Designing a nanobody against a Phd/YefM antitoxin

How does a binder cover a greasy helix while satisfying the polar and charged groups in and around it? That is the problem posed by this site on a type II toxin-antitoxin system Phd/YefM family antitoxin from Actinomycetes, where leucines lie among serine, threonine, glutamate and arginine side chains. All structures and outcomes here come from prediction rather than measurement, and real binding may differ.

Target sequence: METIPISEAKDRLSELADRAAREHDRFTLTRNGRPHAVIVSVAEWESLQETLELLADLAGRRPPRHAVM

Starting nanobody: QVQLQESGGGLVQPGGSLRLSCAASGRTDGILAYSWFRQAPGKEREFVAVAFTPLDLTFYADSVQGRFTVSRDDAKNTVYLQMNSLKPEDTAVYYCAIIQRGGSGLLSAYWGQGTQVTVSA

Modelled complex:
């Protein structure tokens, strides 16, 4: 995971978003040297959510899911 | 099309340690999660731990938090479960499972055959 100050990320937001989408990278944004936010692609975020739902089904604790998409 | 090979189970005294391994082979170029479940005699299968590949996230069941550590080696398509401070209630068959996309793009789960862990005084 790459760490970037928020001030630098403001100037590079389009680049960072494109790299997250193409390379599946994630970036930690810092403020005053402390972790503050994370950039991940929508594709990675959706894959994690879908994987969590299947895992919950395997554990027998998944709430009902409407999978129209 | 995916085969899982579990190993590392055995008999151990309370307070002891074991390290389980699960190697995935075959079509494994899209693993999204490596997970561990266990089933004690007469009980339902229960979740133990998971390692997600996209965000390098791990989660544990409350009963093993702080005692078990899941880790992975993506180059070998292998997941490990380090089990420390073992208790008699940890006695179970331990199963690994992976989640990945199949050829259709849908997620599927694949299971190993299990490895026995016995914690006995």
């Amino acid at each position: 995971m790459e760490t970037i100050p928020i001030s630098e990320a403001k100037d590079r937001l389009s680049e960072l978003a494109d790299r997250a989408a193409r390379e599946h990278d994630r970036f930690t944004l810092t403020r005053n040297g402390r972790p503050h936010a994370v950039i991940v692609s929508v594709a990675e975020w959706e894959s994690l959510q879908e994987t969590l739902e299947l895992l919950a089904d395997l554990a027998g604790r998944r709430p009902p899911r409407h999978a129209v998409m | 099309q995916v085969q899982l090979q579990e190993s590392g189970g055995g008999l151990v005294q309370p307070g002891g340690s074991l390290r389980l391994s699960c190697a995935a082979s075959g079509r494994t170029d899209g693993i999204l999660a490596y997970s561990w479940f266990r089933q004690a005699p007469g009980k339902e299968r229960e979740f133990v731990a998971v390692a997600f590949t996209p965000l390098d996230l791990t989660f544990y069941a409350d009963s093993v938090q702080g005692r078990f550590t899941v880790s992975r080696d993506d180059a070998k398509n292998t997941v490990y479960l380090q089990m420390n401070s073992l208790k008699p209630e940890d006695t179970a068959v331990y199963y690994c499972a992976i989640i990945q996309r199949g050829g259709s793009g849908l997620l599927s789960a694949y299971w190993g055959q299990g490895t026995q862990v016995t914690v006995s005084a």

Residues are numbered sequentially along each chain, not by an antibody scheme. At the start, the binder's framework residues Phe37, Phe47 and Trp111 together cover target Leu55, Leu58 and Ala59. CDR2 gathers around target Leu48, while CDR3 lies along the helix from target Ser47 to Leu58. Mutations are always in the binder, and each mutant is compared with the reference, the best design so far.

1. Problem: What follows when F52R and L55Q put polar side chains into CDR2? Solution: Predicted affinity decreases, and the starting design remains the reference. Binder Phe52 had rested on target Leu48, Thr51 and Leu52, and binder Leu55 on target Arg26, Val40 and Leu48. The mutant cannot be placed reliably. Polar groups probably suit this largely oily patch poorly, though neither mutation can be blamed alone.

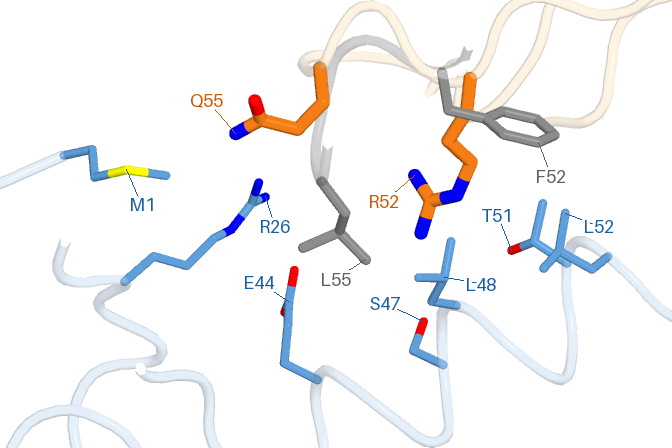
F52R and L55Q near target Arg26, Leu48, Thr51 and Leu52, with old side chains gray, new ones orange and target residues blue. Dashes in these pictures mark polar contacts in a single prediction; some don't hold up in repeat predictions, and the text doesn't count them.

2. Problem: How does the binder respond to L32N in CDR1 and T53E in CDR2? Solution: Predicted affinity increases, and both mutations enter the reference. Binder Leu32 only grazed target Thr51, whereas Asn32 sits against it and hydrogen bonds to target Ser47 and Thr51. Binder Thr53 had no steady partner, but Glu53 makes a salt bridge and a backbone hydrogen bond with target Arg26, despite the like charge of target Glu44 nearby. Binder Pro54 also gains contact with target Leu48. Pairing polar groups plausibly helps, but the credit cannot be divided.

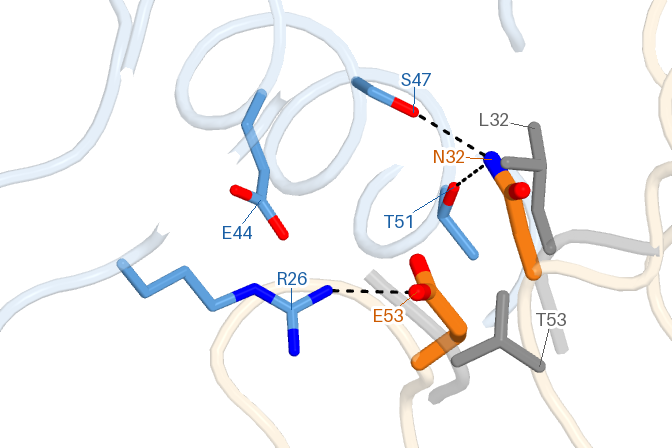
L32N and T53E with target Arg26, Glu44, Ser47 and Thr51.

3. Problem: What comes of a larger ring, F52W, together with I99L? Solution: Predicted affinity is about the same, so the reference stays. Binder Trp52 hydrogen bonds to target Thr51 but gives up the contacts Phe52 made with target Leu52 and Leu55. Binder Leu99 keeps target Leu54 and Leu55 while releasing Thr51 and Leu58. The pose shifts, and binder Asn32 loses its bond to target Ser47, so gains and losses may cancel.

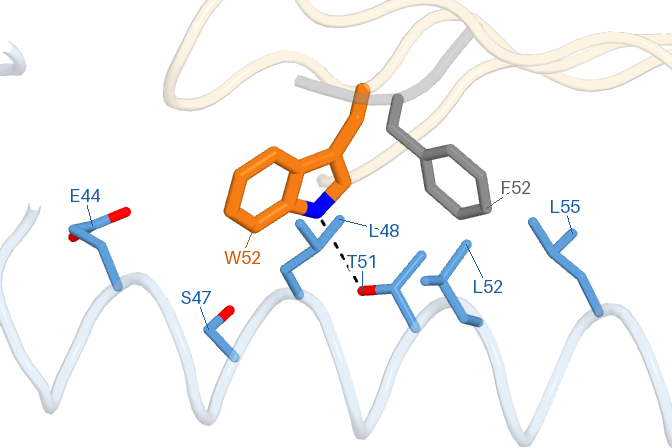
F52W beside target Ser47, Leu48, Thr51, Leu52 and Leu55.

4. Problem: What is the effect of N32D with G105P and L106I in CDR3? Solution: Modelled affinity decreases, and the mutant is dropped. Binder Asp32 keeps the hydrogen bond to target Thr51, but loses Asn32's packing there and its bond to target Ser47. Binder Pro105 only brushes target Val68, and position 106 still has no steady contact. A neutral amide may suit these hydroxyls better than a charge, although proline could also alter the loop.

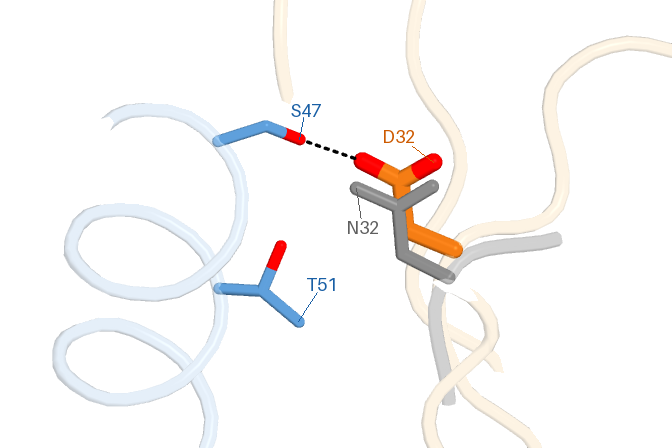
N32D with target Ser47 and Thr51.

5. Problem: How do L55F and I99R fare together? Solution: There is a large decrease in predicted affinity, and neither is kept. Binder Leu55 had touched target Val40, Trp45 and Leu48, while binder Ile99 lay against target Thr51, Leu54, Leu55 and Leu58. No dependable pose emerges for the mutant. Burying arginine among leucines is a likely cost, and the bulk of phenylalanine may add to it.

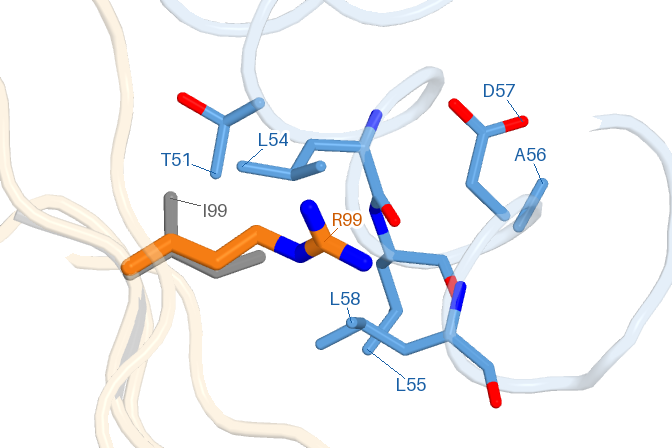
I99R, laid onto the earlier design's pose, near target Thr51, Leu54, Leu55 and Leu58.

6. Problem: What if F52L is paired with E53T, which restores the original threonine? Solution: Computed affinity holds roughly steady, and the reference is retained. Binder Leu52 only skims target Leu48, Thr51 and Leu52, where Phe52 packed closely. Binder Thr53 loses the links to target Arg26, and binder Arg101 its bond to target Ser47. The contacts do not explain the even result, which cautions against treating the Arg26 salt bridge as essential.

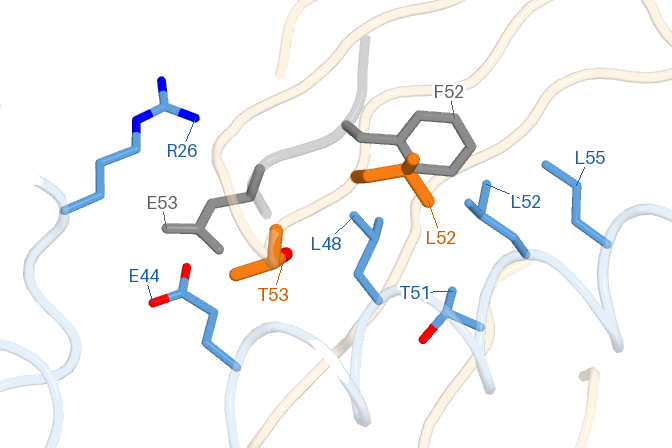
F52L and E53T near target Arg26, Leu48, Thr51 and Leu52.

7. Problem: Where do N32Y and P54G lead? Solution: They decrease predicted affinity and are set aside. Binder Asn32 had hydrogen bonded to target Ser47 and Thr51, and binder Pro54 had leaned on target Ser47 and Leu48. The mutant's placement is too uncertain to read contacts from. Tyrosine may be too large for the amide's niche, while glycine removes a packing surface and may loosen CDR2.

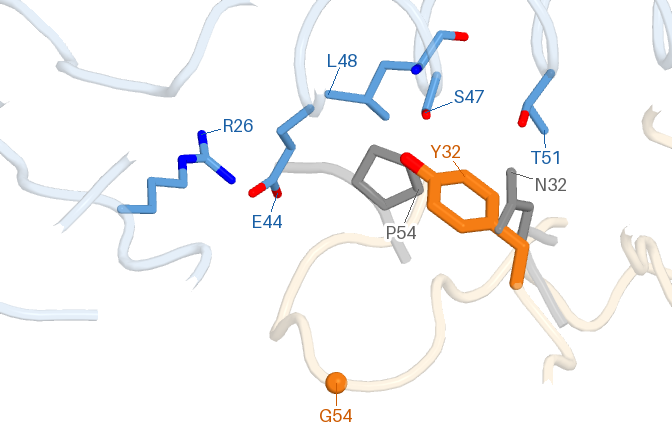
N32Y and P54G near target Ser47, Leu48 and Thr51.

8. Problem: What happens with a mutation in each CDR, namely A33F, F52H and S104R? Solution: Predicted affinity decreases sharply, leaving the reference in place. Binder Ala33 had lightly touched target Thr51, binder Phe52 had covered target Leu48, Thr51, Leu52 and Leu55, and binder Ser104 had no regular partner. Without a trustworthy pose, crowding at position 33 and added polarity at 52 are only possible explanations.

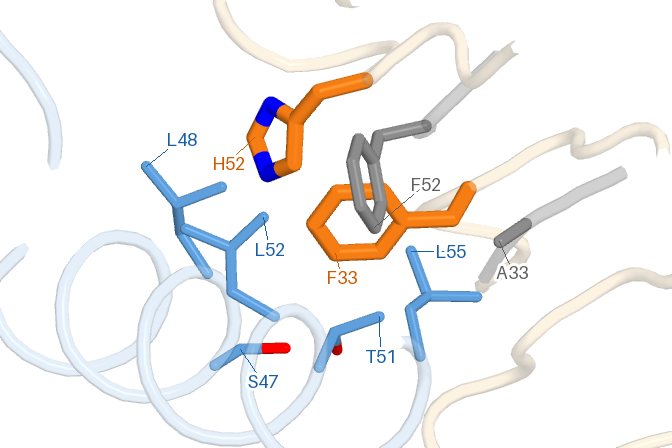
F52H and A33F with target Leu48, Thr51, Leu52 and Leu55.

9. Problem: What do V50D and S104M do? Solution: Expected affinity decreases, so neither is carried forward. Binder Val50 packed against target Leu55, which Asp50 hardly reaches, and binder position 104 makes no steady contact either way. Binder Asn32 also loses its packing on target Thr51, Ile99 its contact with target Leu58, and Arg101 its bond to target Ser47. A carboxylate facing a leucine is the likelier culprit.

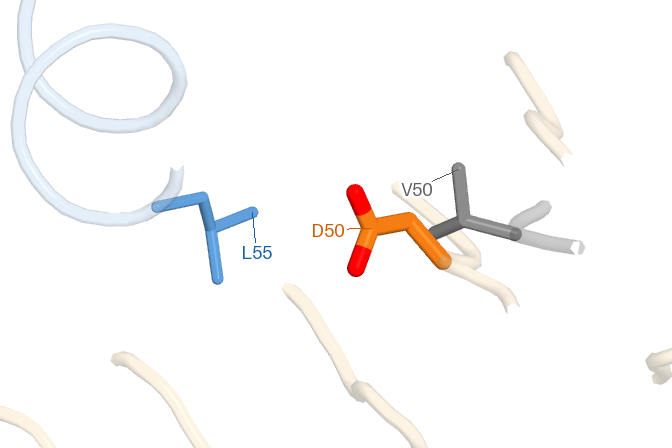
V50D beside target Leu55.

10. Problem: How do the hydrophobic replacements E53F and S104V compare with the reference? Solution: The prediction is a decrease in affinity, and both are discarded. Binder Phe53 forfeits Glu53's links to target Arg26 and finds no new partner, nor does binder Val104. The pose shifts, costing packing at target Val40, Leu48 and Thr51. Since mutant 6 tolerates threonine at position 53, that shift may matter more than the missing salt bridge.

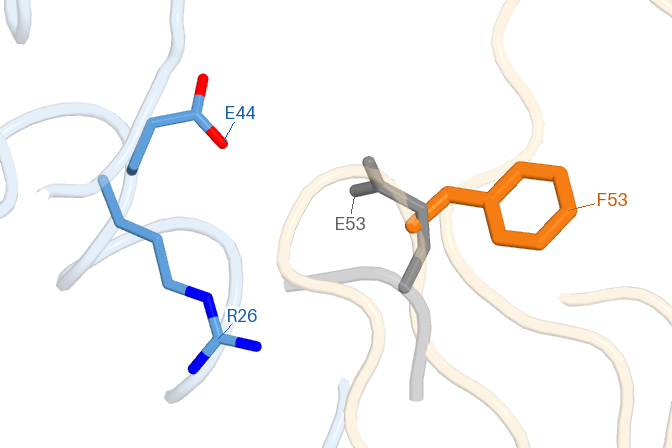
E53F with target Arg26 and Glu44.

11. Problem: What results from P54K, I99V and S104K? Solution: Predicted affinity scarcely moves, and the reference stands. Binder Lys54 meets target His24 instead of Ser47 and Leu48, while binder Lys104 has no lasting contact. Binder Val99 loses target Leu58 but still covers Thr51, Leu54 and Leu55 on the helix. Together with mutant 3, this suggests that position 99 accepts several aliphatic shapes.

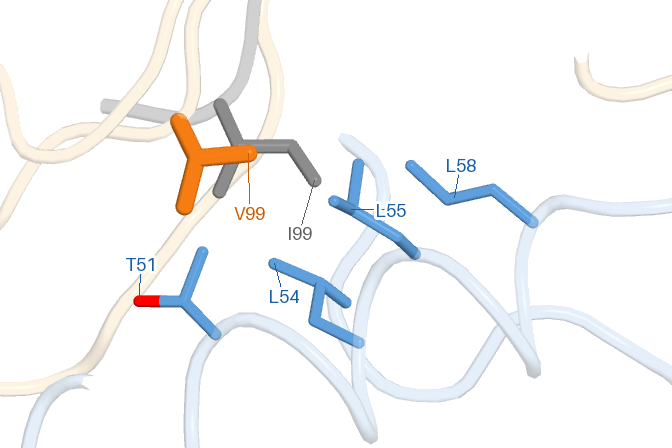
I99V against target Thr51, Leu54, Leu55 and Leu58.

12. Problem: What does V50A do on its own? Solution: It increases predicted affinity and joins the reference. Binder Ala50 makes only glancing contact with target Leu55, where valine packed, but binder Phe59 now reaches target Leu52 and Ala67. Here the credit belongs to a single mutation. A smaller side chain may let neighboring residues settle onto the target, without the charge that aspartate brings in mutant 9.

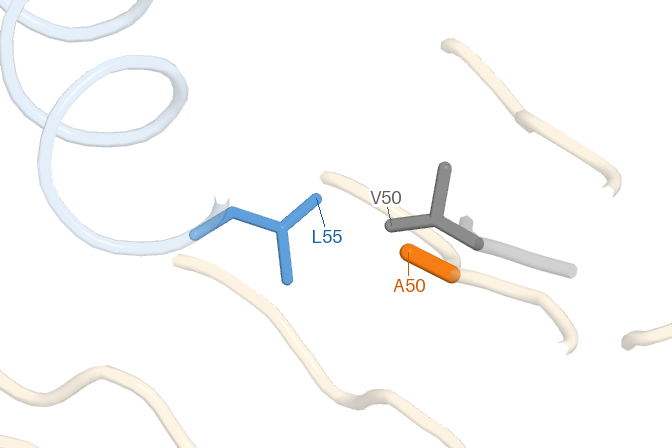
V50A beside target Leu55.

13. Problem: What is the outcome of P54T and D56N in CDR2? Solution: Modelled affinity is essentially unchanged, and neither is adopted. Binder Thr54 keeps proline's contact with target Leu48 but not Ser47, and binder Asn56 loses the salt bridge that Asp56 makes with target Arg26 in the reference. Binder Leu55 trades a backbone hydrogen bond to target Glu44 for packing on target Met1 and Val38, which may compensate.

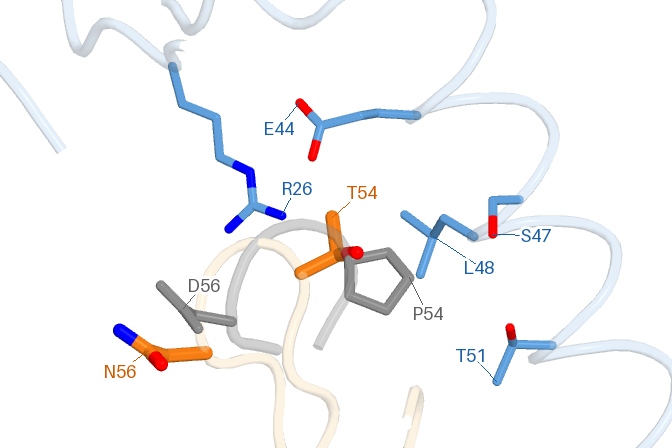
P54T and D56N near target Arg26, Glu44, Ser47 and Leu48.

14. Problem: How about P54L and L57M in the same loop? Solution: An increase in predicted affinity makes this the new reference. Binder Leu54 lies against target Arg26 and Leu48, where proline met Ser47 and Leu48, and binder Met57 preserves Leu57's contact with target Leu48. The pose shifts. Binder Leu55 gains target Met1 and Val38 but loses its backbone bond to Glu44, and binder Asp56 loses its salt bridge. Mutant 13 makes similar trades without benefit, so the new nonpolar side chains, singly or together, probably make the difference.

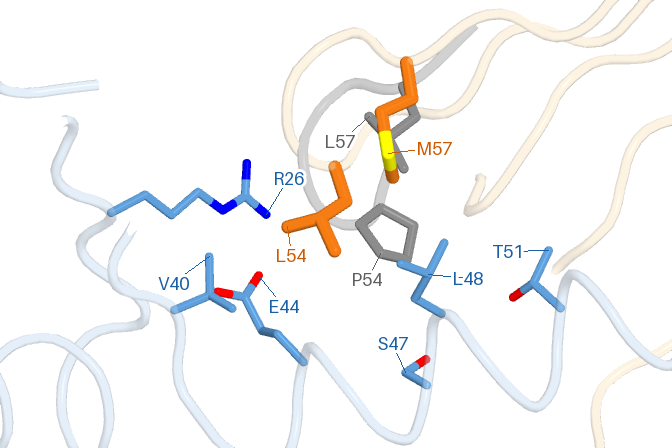
P54L and L57M with target Arg26, Val40 and Leu48.

15. Problem: What do F52M, F59Y and Y110I bring? Solution: Predicted affinity increases, and all are carried forward. Binder Met52 keeps the ring's contacts with target Leu48, Thr51 and Leu52, though not Leu55. Binder Tyr59 rests on target Leu52 as phenylalanine did, and binder position 110 has no steady contact before or after. Flexible methionine may fit the helix more comfortably, but the contacts do not account for the gain.

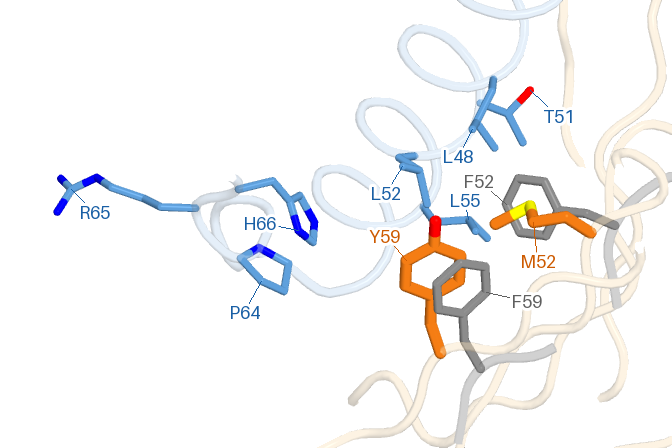
F52M and F59Y near target Leu48, Thr51, Leu52 and Leu55.

16. Problem: What happens when I99H is the only mutation? Solution: Computed affinity decreases, so isoleucine stays. Binder His99 still touches target Thr51 and Leu55 but loses target Leu54, and the nanobody adopts a different pose. A flat, polar ring seems a poor match for this leucine-rich surface. That reading also fits the mutants carrying leucine, valine and arginine at this position.

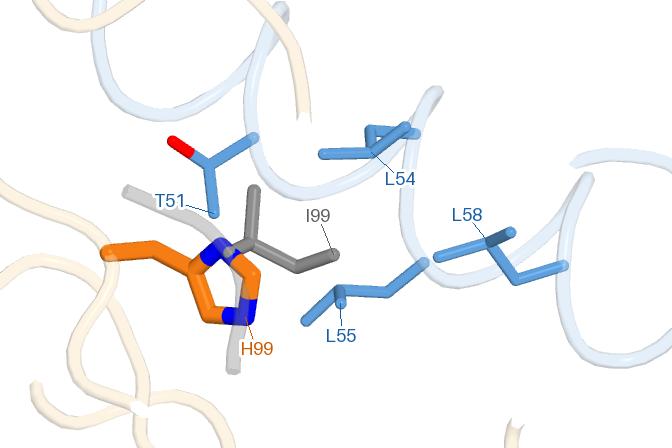
I99H against target Thr51, Leu54, Leu55 and Leu58.

17. Problem: How do the charge-preserving E53D and R101K fare alongside Y59S? Solution: Predicted affinity decreases steeply, and the mutant is rejected. Binder Asp53 keeps the salt bridge to target Arg26 and adds a backbone hydrogen bond. Binder Ser59, however, loses tyrosine's contact with target Leu52, and binder Lys101 merely grazes target Ser47, whereas arginine hydrogen bonded to it and paired with target Glu50. Either loss could be responsible. Keeping a charge does not guarantee keeping its interactions.

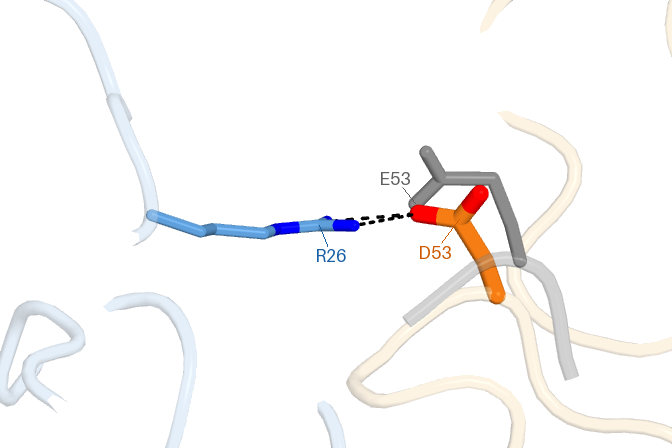
E53D with target Arg26.

18. Problem: What follows from L54E and A109N? Solution: The pair brings a large decrease in expected affinity and is not kept. Binder Leu54 had covered target Arg26 and Leu48, while Glu54 retains Leu48 but sits against the like charge of target Glu44. Binder Asn109 touches target Leu58 as alanine did, yet binder Trp111 loses that contact. Binder Met52 also leaves target Leu48, though binder Phe47 and Ala50 gain packing. Charge repulsion and an amide against leucine are both plausible costs.

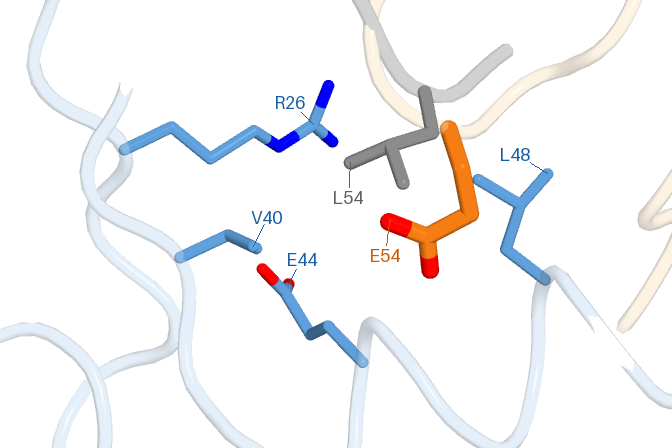
L54E near target Arg26, Glu44 and Leu48.

19. Problem: What is the effect of N32R, S35D and L54I? Solution: Predicted affinity decreases greatly, and the reference is unchanged. Binder Arg32 still touches target Thr51, but loses asparagine's hydrogen bonds and approaches the positive target Arg26. Binder Asp35 presses a charge onto target Leu55, which serine only brushed. Binder Ile54 keeps leucine's contacts with target Arg26 and Leu48, making the new charges the likelier causes.

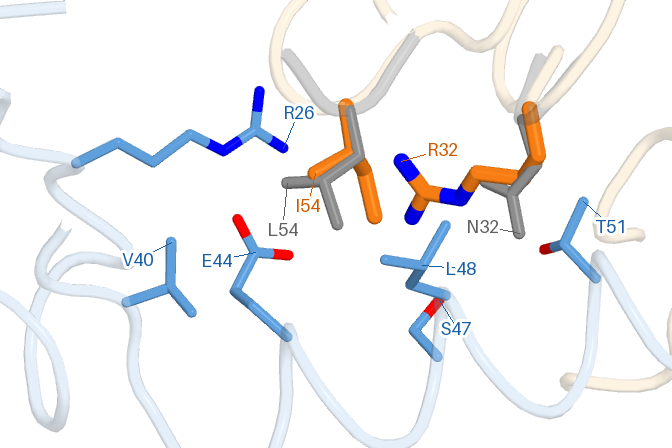
L54I and N32R with target Arg26, Ser47, Leu48 and Thr51.

The best design overall is mutant 15, which carries L32N, V50A, F52M, T53E, P54L, L57M, F59Y and Y110I. Its predicted affinity is far higher than that of the starting nanobody, although confidence in its modelled interface is only moderate.

Final nanobody: QVQLQESGGGLVQPGGSLRLSCAASGRTDGINAYSWFRQAPGKEREFVAAAMELLDMTYYADSVQGRFTVSRDDAKNTVYLQMNSLKPEDTAVYYCAIIQRGGSGLLSAIWGQGTQVTVSA

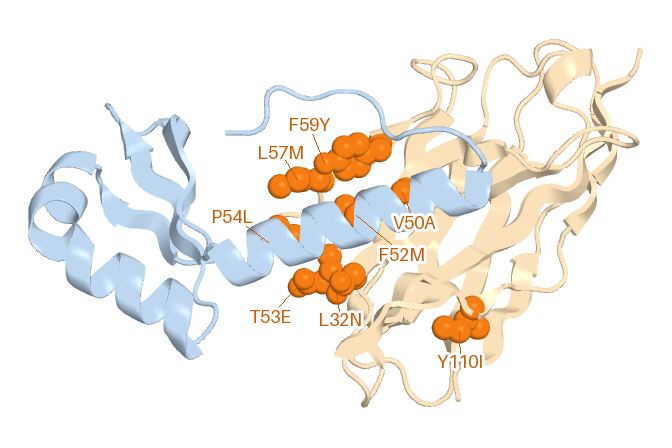
The whole final complex, with the target pale blue, the binder pale orange and side chains that differ from the start as orange spheres.

What does this target want from a binder? The predictions favor a nonpolar cover for its helix. Binder position 99 does best with an aliphatic side chain against target Thr51, Leu54 and Leu55, while binder Phe37, Ala109 and Trp111 surround target Leu58. In CDR2, Met52, Leu54 and Met57 gather on target Leu48, Tyr59 covers target Leu52, and binder Leu55 reaches target Val38. At binder position 50, small alanine is preferred to valine.

The favored polar residues have matching partners: binder Asn32 with target Ser47 and Thr51, and binder Arg101 with target Ser47 and Glu50. Binder Glu53 pairs with target Arg26, though that link appears dispensable. The predictions discourage charged or strongly polar groups facing the leucines, like charges beside target Arg26 or Glu44, and bulky residues at binder positions 32 and 33. Most of these preferences are inferred from combined mutations, with only V50A and I99H tested alone.